# Swapping side chains on a nanobody against GreA

The target is the transcription elongation factor GreA from Synergistota: MSMQRTQHDDVILMTKEGYQKLRAELIKLRSDGRSEISKQLEEARSFGDLSENAEYHAAKEAQAKLEARIQFLESQLSKAKIIDNDQIDTSQVTLGTKVTLKDLDLNKEFTYVIVNSEETDPNNHRISVSSPVGQAIIGKAVGDEVIARAPRGIRRLKILRIEI

The starting binder is a nanobody: QVQLVESGGGLVQAGGSLRLSCAASESLSSFYWVGWFRQAPGPEREFVATIVTRSGSPYYRNSVKGRFTISRDNAKNTVYLQMNNMKPEDTAVYYCAALELLSGSGVRARRYWGQGTQVTVSS

Computed backbone of the complex, before any changes:
């Protein structure tokens, strides 16, 4: 019997599609993003006194945001654990599940895929687990009724179906 | 502190059977899944089988489906891997693993590892 300390690692769960999207963004930022910032800084320097130059300060702020985004993506991707469909628990709302909800006030159904906040895609009904709706339904089962407190108001929702 | 303790490893002849146990220091319900990974010389740890703790649903690597069965005993905080019709390619160090979802995010998780138990399948 061993009383040794258990080893662990921290991971970021994401879908395969989400991983590929973030990786593509990182590649683009490292190349195109850095090139664009270099051009903006070059143009700003042509105006002379950089300490009070509004264009120079704007370019430096954009550079800081770019590099922060690159570092964030590198960290996320290095910790990523891609969820295989075979390992998704459909007995509850979890990351990677497709959830059909009934809005009890509108009497209408909506279907969302629950994803990592970095994988959000409004055009394909991919909503973040951290969104008001996502937070309200995470861990819930079919038949549960929940209240989501969104900026646009309170939504009363019923979970109709959880699938892959 | 989470502890995962494997037992049941050893030497077995091809075609034989072996049962691994993983005792957790906490209720299995503290984890999203508990399961088994294995590492042969050289490659990274590969997925073998998991059981989702809430539903009890098992999942298997394709190469072990039909031969291996994962199960649990919630009262003993223990997960089992029954390995039948074993093959030399099943030779590896088998690790118990558990995934804990970290509160507040639903996407951040902590994966715990046991110390591993050697399984050797002779021809």
């Amino acid at each position: 019997m061993s009383m040794q300390r258990t080893q662990h690692d921290d991971v970021i769960l994401m879908t395969k599609e989400g991983y590929q999207k973030l990786r593509a963004e990182l590649i683009k930022l490292r190349s195109d993003g850095r090139s664009e910032i270099s051009k903006q800084l070059e143009e700003a320097r042509s105006f002379g006194d950089l300490s009070e130059n509004a264009e120079y300060h704007a370019a430096k702020e954009a550079q800081a945001k770019l590099e922060a985004r690159i570092q964030f993506l590198e960290s996320q991707l290095s910790k990523a654990k891609i969820i295989d469909n075979d390992q998704i628990d459909t007995s509850q709302v979890t990351l990677g599940t497709k959830v059909t909800l009934k809005d009890l006030d509108l009497n209408k159904e909506f279907t969302y895929v629950i994803v990592n906040s970095e994988e959000t895609d409004p055009n394909n009904h991919r909503i973040s687990v951290s969104s008001p709706v996502g937070q309200a339904i995470i861990g819930k089962a079919v038949g549960d009724e929940v209240i989501a407190r969104a900026p646009r108001g309170i939504r009363r929702l019923k979970i109709l179906r959880i699938e892959i | 502190q989470v502890q995962l303790v494997e037992s049941g490893g050893g030497l077995v002849q091809a075609g034989g059977s072996l049962r691994l146990s993983c005792a957790a220091s906490e209720s299995l319900s503290s984890f999203y899944w508990v399961g088994w990974f294995r590492q042969a010389p050289g490659p990274e740890r590969e997925f073998v089988a998991t059981i989702v703790t809430r539903s009890g649903s098992p999942y298997y690597r394709n190469s072990v489906k039909g031969r291996f069965t994962i199960s649990r005993d919630n009262a003993k905080n223990t997960v089992y891997l029954q390995m039948n019709n074993m093959k030399p390619e099943d030779t590896a160090v088998y690790y118990c693993a558990a995934l804990e979802l970290l509160s507040g995010s639903g996407v951040r998780a902590r994966r715990y590892w046991g110390q591993g138990t050697q399984v050797t399948v002779s021809s």

The binder's CDR3 loop pairs backbone to backbone with a target strand running from Gln7 to Leu13. CDR1 and CDR2 meet a target loop around Asp86 to Thr94, while framework residues reach the target's Gln4 to Gln7. Numbering is sequential along each chain, with no antibody scheme.

All structures and effects on binding here are computed, not measured. Each variant is built on the running best and compared with it.

## 1. Y32W, L99Y and R111K

The binder's Tyr32 hydrogen-bonds to the target's Asp89 backbone and rests against Thr94. Leu99 grazes the target's Val11 and Leu13, and Arg111 makes a backbone bond and salt bridge with its Asp9. Is this variant predicted to bind worse?

Result: Yes, far worse. No reliable pose emerges. The larger rings may crowd the interface, but no single swap can be blamed.

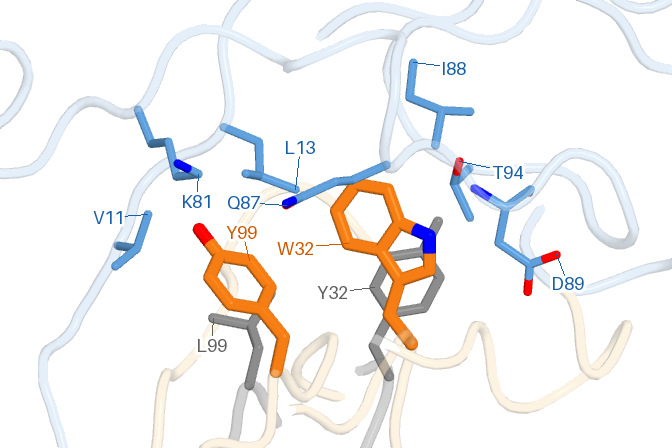
Y32W and L99Y near the target's Leu13, Asp89 and Thr94, with old side chains gray, new ones orange and target residues blue. The close-ups each come from a single predicted structure, whose polar contacts are dashed; the text counts only contacts that most of the models share.

## 2. Y112M

Tyr112 in CDR3 lies against the target's Thr6 and His8. Should we expect methionine to leave binding intact, or change it?

Result: Predicted binding changes, much for the worse. The binder's placement becomes uncertain, so this design may depend on the ring's broad, rigid surface.

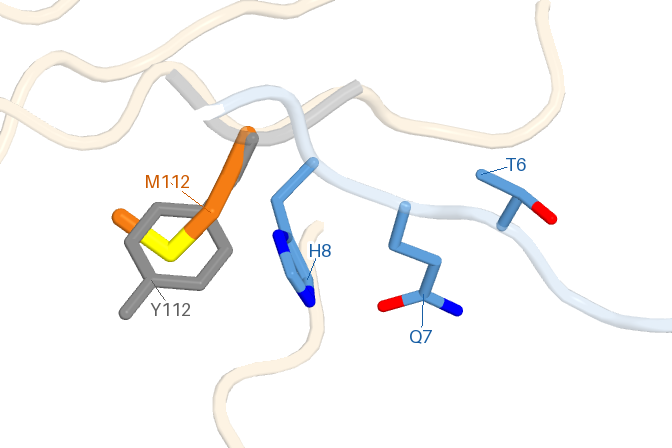
Y112M beside the target's Thr6, Gln7 and His8.

## 3. V52K

Val52 in CDR2 sits against the target's Asp89. Does lysine improve the predicted affinity?

Result: No, it drops, and the pose is unsettled. An opposite charge looks attractive beside aspartate, but a long, flexible lysine may fit less well than a compact hydrophobic group.

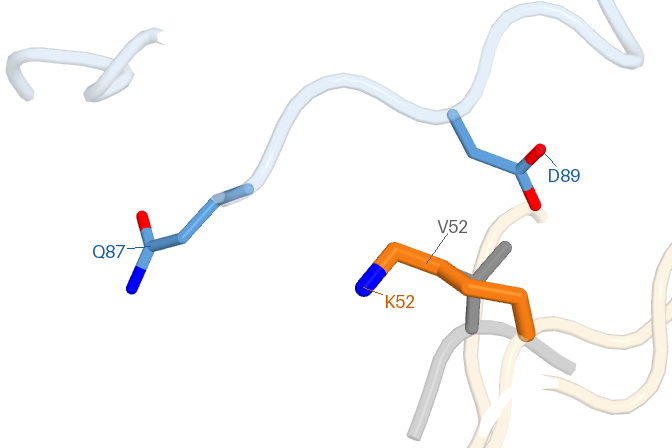
V52K near the target's Gln87 and Asp89.

## 4. R108I

Arg108 in CDR3 leans on the target's Ile12. Is the isoleucine variant expected to bind worse?

Result: Yes, far worse in the prediction, with no dependable pose. Isoleucine seems a natural partner for Ile12, and the contacts leave the loss unexplained.

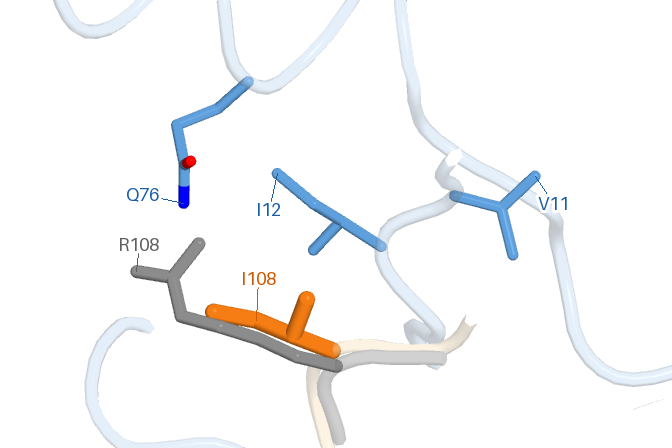
R108I near the target's Val11, Ile12 and Gln76.

## 5. S105D

Ser105 in CDR3 only brushes the target's Val129 and Gln135. Should we expect aspartate to preserve binding, or alter it?

Result: Predicted binding is far better, and S105D enters the running best. Asp105 settles against the target's Val129. The binder's Tyr32 gains a hydrogen bond to the target's Thr94, while Trp33 and Phe47 reach the target's Gln87 and Asp86. Hydrogen bonds to the target's Gly139 and Gln4 are lost. With no salt bridge to explain the gain, aspartate may be steadying CDR3 and reseating the binder.

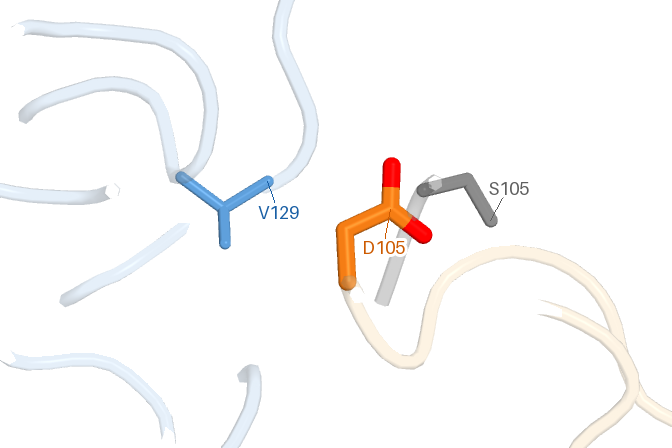
S105D beside the target's Val129.

## 6. V52I, V107T and R111E

The binder's Val52 touches the target's Asp89. Val107 bonds to the target's Leu13 backbone and nestles against Leu95 and Asn116. Arg111 forms a salt bridge with the target's Asp9 but sits near its positive Lys81. Do these swaps improve the predicted affinity?

Result: Yes, it improves, and all three are carried forward. Ile52 spreads across the target's Gln87, Ile88 and Asp89, and Thr107 keeps valine's contacts. Glu111 retains the backbone bond to Asp9 and moves its salt bridge to Lys81. The binder's Leu99 now presses on the target's Leu13 and Lys81. Fuller packing and relieved repulsion could both help, but the credit cannot be divided.

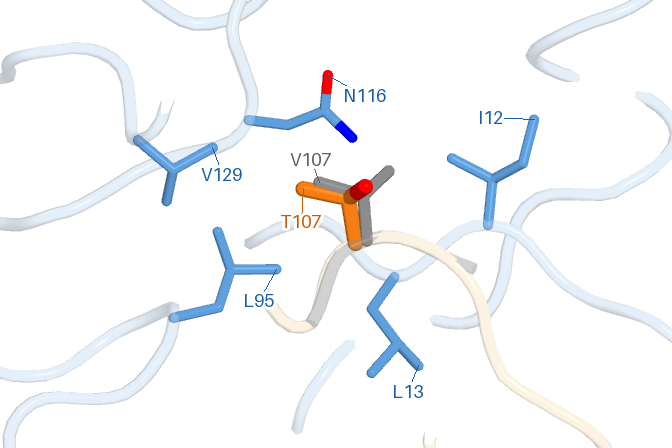
V107T among the target's Leu13, Leu95, Asn116 and Val129.

## 7. A109P

Ala109 in CDR3 bonds backbone to backbone with the target's Val11 and touches Leu13. Is the proline variant predicted to bind worse?

Result: Yes, far worse, and it finds no convincing pose. Proline lacks a backbone NH and restricts the chain's shape, which probably disrupts the strand pairing.

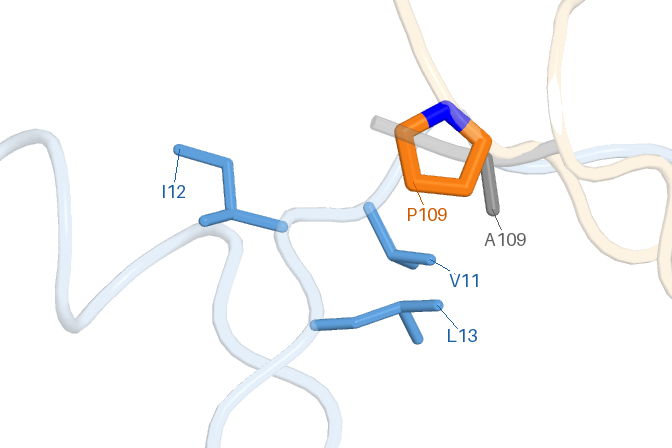
A109P overlaid on the earlier design's pose, beside the target's Val11, Ile12 and Leu13.

## 8. Y32S, T50G and L101N

The binder's Tyr32 hydrogen-bonds to the target's Asp89 and Thr94, and Thr50 to the target's Asp86 backbone. Leu101 skims the target's Leu13. Should we expect binding to hold, or shift?

Result: Predicted binding shifts sharply for the worse. None of the new residues keeps a consistent hold on the target. The binder's Glu111 picks up the target's Val11, but Leu99 leaves Lys81. Lost hydrogen bonds and surface probably add up, though their shares are unknown.

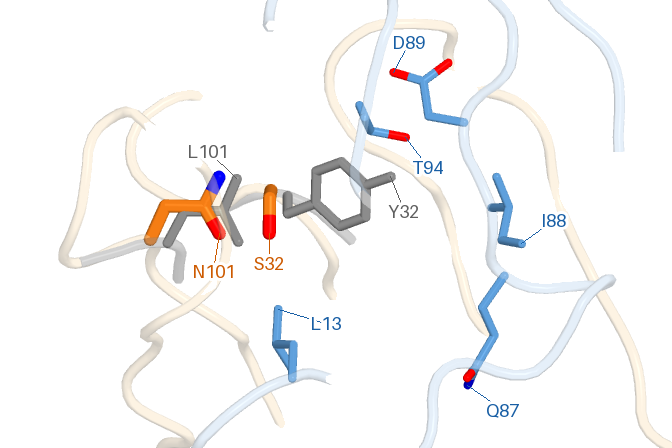
Y32S and L101N near the target's Leu13, Asp89 and Thr94.

## 9. E111H

The binder's Glu111 bonds to the target's Asp9 backbone and forms a salt bridge with Lys81. Does histidine raise the predicted affinity?

Result: No, it is about steady, and Glu111 stays. Histidine keeps the backbone bond and still lies against Lys81, suggesting that the salt bridge itself adds little.

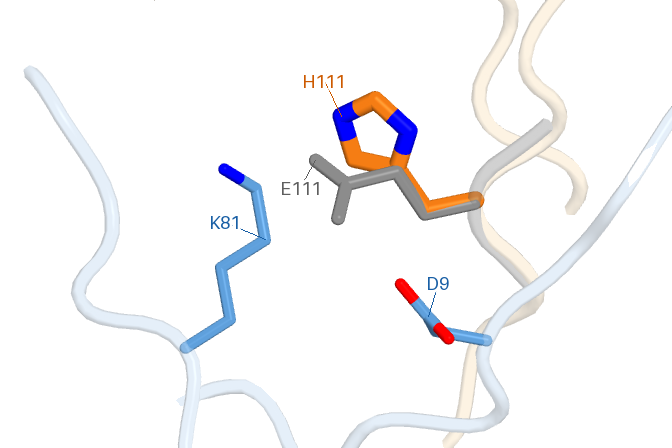
E111H near the target's Asp9 and Lys81.

## 10. Y112M

This swap returns on the updated running best, where Tyr112 still contacts the target's Thr6 and His8. Is the variant predicted to bind worse?

Result: No, better, and Met112 is kept. It touches only His8, while the binder's Gln1 and Val2 gain contacts with that histidine and Gln3 bonds to the target's Thr6 backbone. Perhaps the slimmer side chain lets the binder's N-terminus approach once the rest of the interface is secure enough to spare the ring. The same swap hurt in variant 2, so background matters.

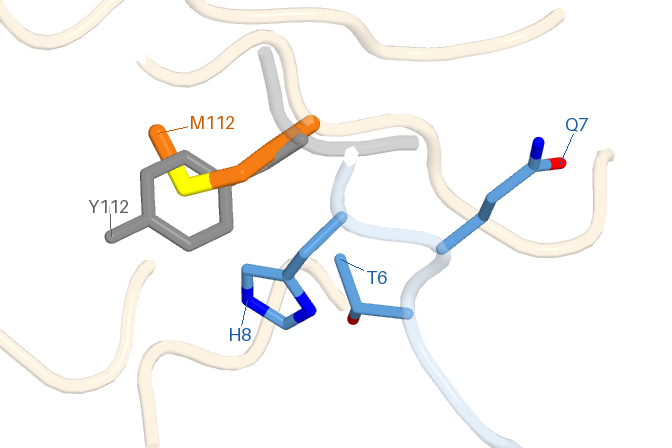
Y112M with the target's Thr6, Gln7 and His8.

## 11. L99D

Leu99 in CDR3 fits against the target's Leu13 and Lys81. Should we expect aspartate to leave binding intact, or change it?

Result: Predicted binding becomes far worse, with no trustworthy pose. Although lysine offers an opposite charge, removing a hydrophobic contact and burying a carboxylate beside Leu13 probably costs more.

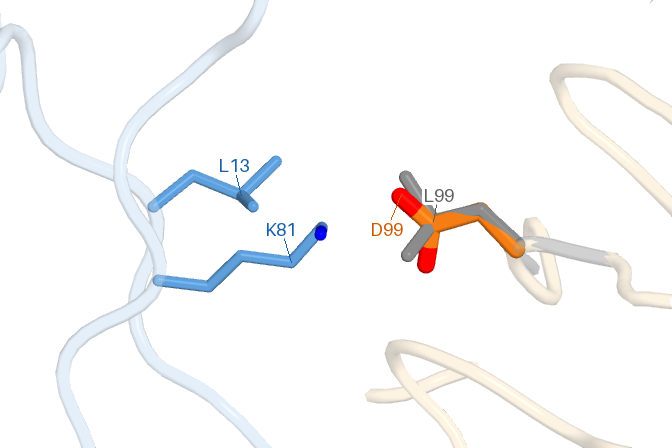
L99D overlaid on the earlier design's pose, near the target's Leu13 and Lys81.

## 12. Y32K, L102I and G104A

The binder's Tyr32 rests on and bonds to the target's Asp89 and Thr94. Leu102 and Gly104 make glancing contact with the target's Asp10 and Ile138, respectively. Do these swaps improve the predicted affinity?

Result: No, it falls. Lys32 only grazes the target loop, Ile102 remains marginal and Ala104 has no lasting contact. The binder's Arg54 and Tyr59 lose hydrogen bonds to the target's Gln92 and Ile88, and Leu99 slips off Lys81. Losing tyrosine is a plausible cause, but it is not isolated here.

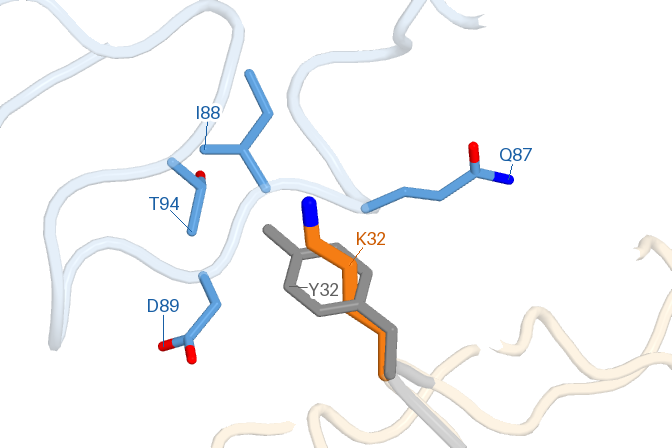
Y32K near the target's Gln87, Asp89 and Thr94.

## 13. Y32D, L101F and A109G

The binder's Tyr32 holds the target's Asp89 and Thr94. Leu101 lightly touches the target's Leu13, and Ala109 lies against that leucine while pairing with Val11. Is this variant expected to bind worse?

Result: Yes, predicted binding is far worse, and no clear pose forms. Asp32 could repel the target's Asp89, Phe101 could crowd its neighbours, and Gly109 could loosen the strand. Any or all may contribute.

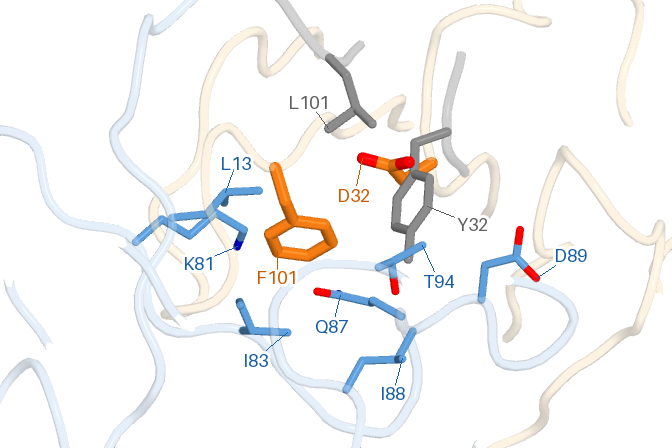
Y32D and L101F overlaid on the earlier design's pose, near the target's Leu13, Asp89 and Thr94.

## 14. D105F

The binder's Asp105 sits against the target's Val129. Should we expect phenylalanine to maintain binding, or change it?

Result: Predicted binding changes for the worse. The ring reaches the target's Gln92, Ile138 and Gly139 but leaves Val129, and the binder's Leu99 loses the target's Lys81. The bulk may shift CDR3, so touching more of the target need not help.

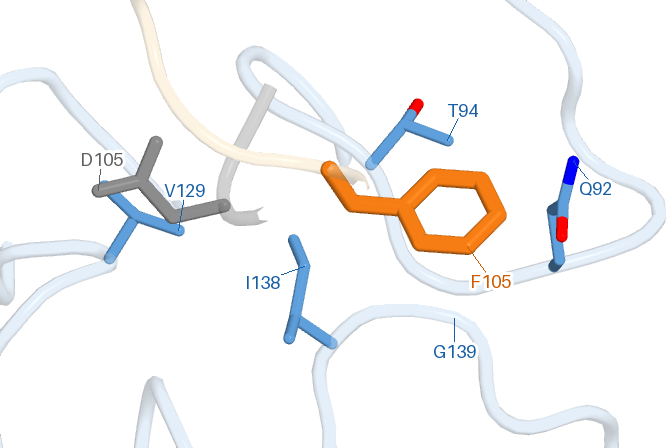
D105F among the target's Gln92, Val129, Ile138 and Gly139.

## 15. T107G

The binder's Thr107 bonds to the target's Leu13 backbone and tucks against Leu95 and Asn116. Does glycine improve the predicted affinity?

Result: No, it drops steeply. The backbone bond survives, but the side-chain contacts vanish. The binder's Tyr59 and Leu99 also lose their holds on the target's Ile88 and Lys81. Valine and threonine both branch close to the backbone, which likely fills this spot and stiffens the strand.

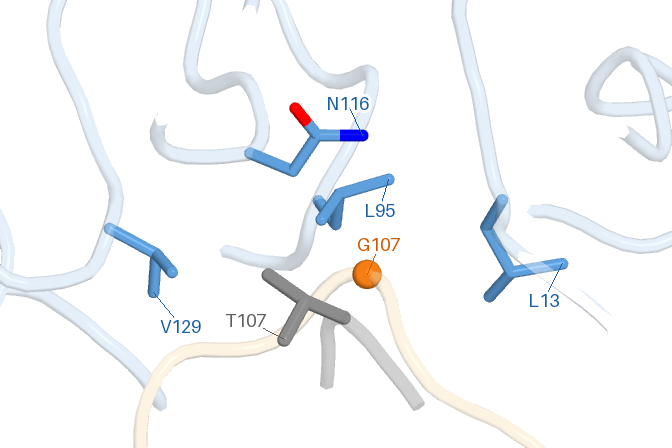
T107G near the target's Leu13, Leu95, Asn116 and Val129.

## 16. Y59E

Tyr59 in CDR2 lies on the target's Asp86 and hydrogen-bonds to the Ile88 backbone. Is the glutamate variant predicted to bind worse?

Result: No, about equally, and Tyr59 stays. Glu59 still touches Asp86, but loses the hydrogen bond and brings like charges together. The contacts do not explain why this costs so little.

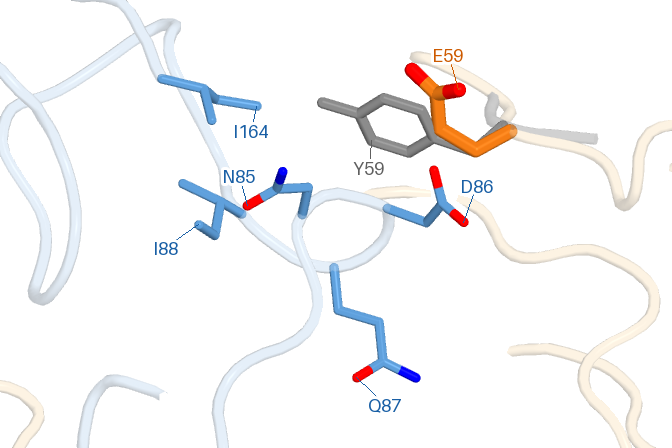
Y59E near the target's Asp86, Gln87 and Ile88.

## 17. Y32H

The binder's Tyr32 covers the target's Asp89 and Thr94 and hydrogen-bonds to both. Should we expect histidine to leave binding intact, or change it?

Result: Predicted binding worsens. His32 makes only faint contact with the target's Gln87, Asp89 and Thr94, and the binder's Leu99 loses the target's Lys81. As a lone swap, this suggests that tyrosine's reach and hydroxyl matter.

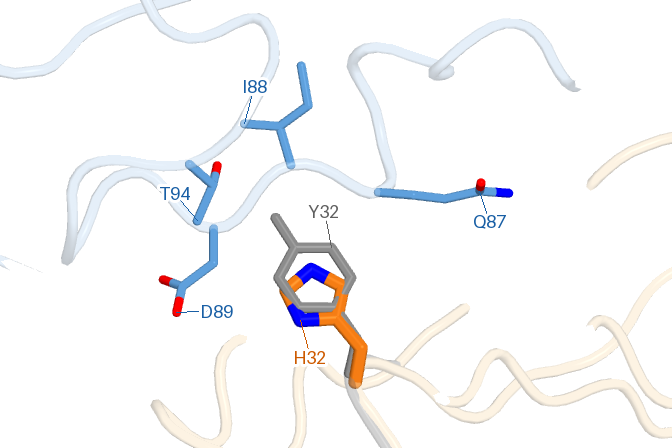
Y32H near the target's Gln87, Asp89 and Thr94.

## What this target wants

The overall best is variant 10, carrying V52I, S105D, V107T, R111E and Y112M. It has a confidently modelled interface and is predicted to bind far better than the start: QVQLVESGGGLVQAGGSLRLSCAASESLSSFYWVGWFRQAPGPEREFVATIITRSGSPYYRNSVKGRFTISRDNAKNTVYLQMNNMKPEDTAVYYCAALELLSGDGTRAREMWGQGTQVTVSS

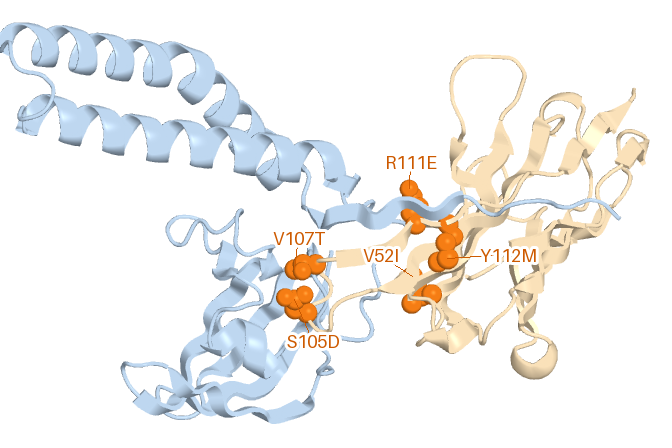
The final complex, with the target pale blue, the binder pale orange and the side chains changed from the start as orange spheres.

The predictions favor a binder whose residues 107, 109, 111 and 113 pair with the backbone of the target's Leu13, Val11, Asp9 and Gln7. Around that strand, they favor a small branched side chain at binder position 107, alanine at 109, hydrophobic leucine at 99 and aspartate at 105. Arg108 is worth keeping, though it was tested only in the starting design. Glutamate and histidine both suit 111, while methionine helps at 112 only in the improved background.

Against the target's Asp86 to Thr94 loop, the predictions favor tyrosine at binder position 32 and a branched hydrophobic residue at 52, with more freedom at 59.

They disfavor proline at 109, glycine at 107, a bulky ring at 105 and isoleucine at 108. They also disfavor trading a hydrophobic contact for a seemingly complementary charge, as with lysine at 52 or aspartate at 99.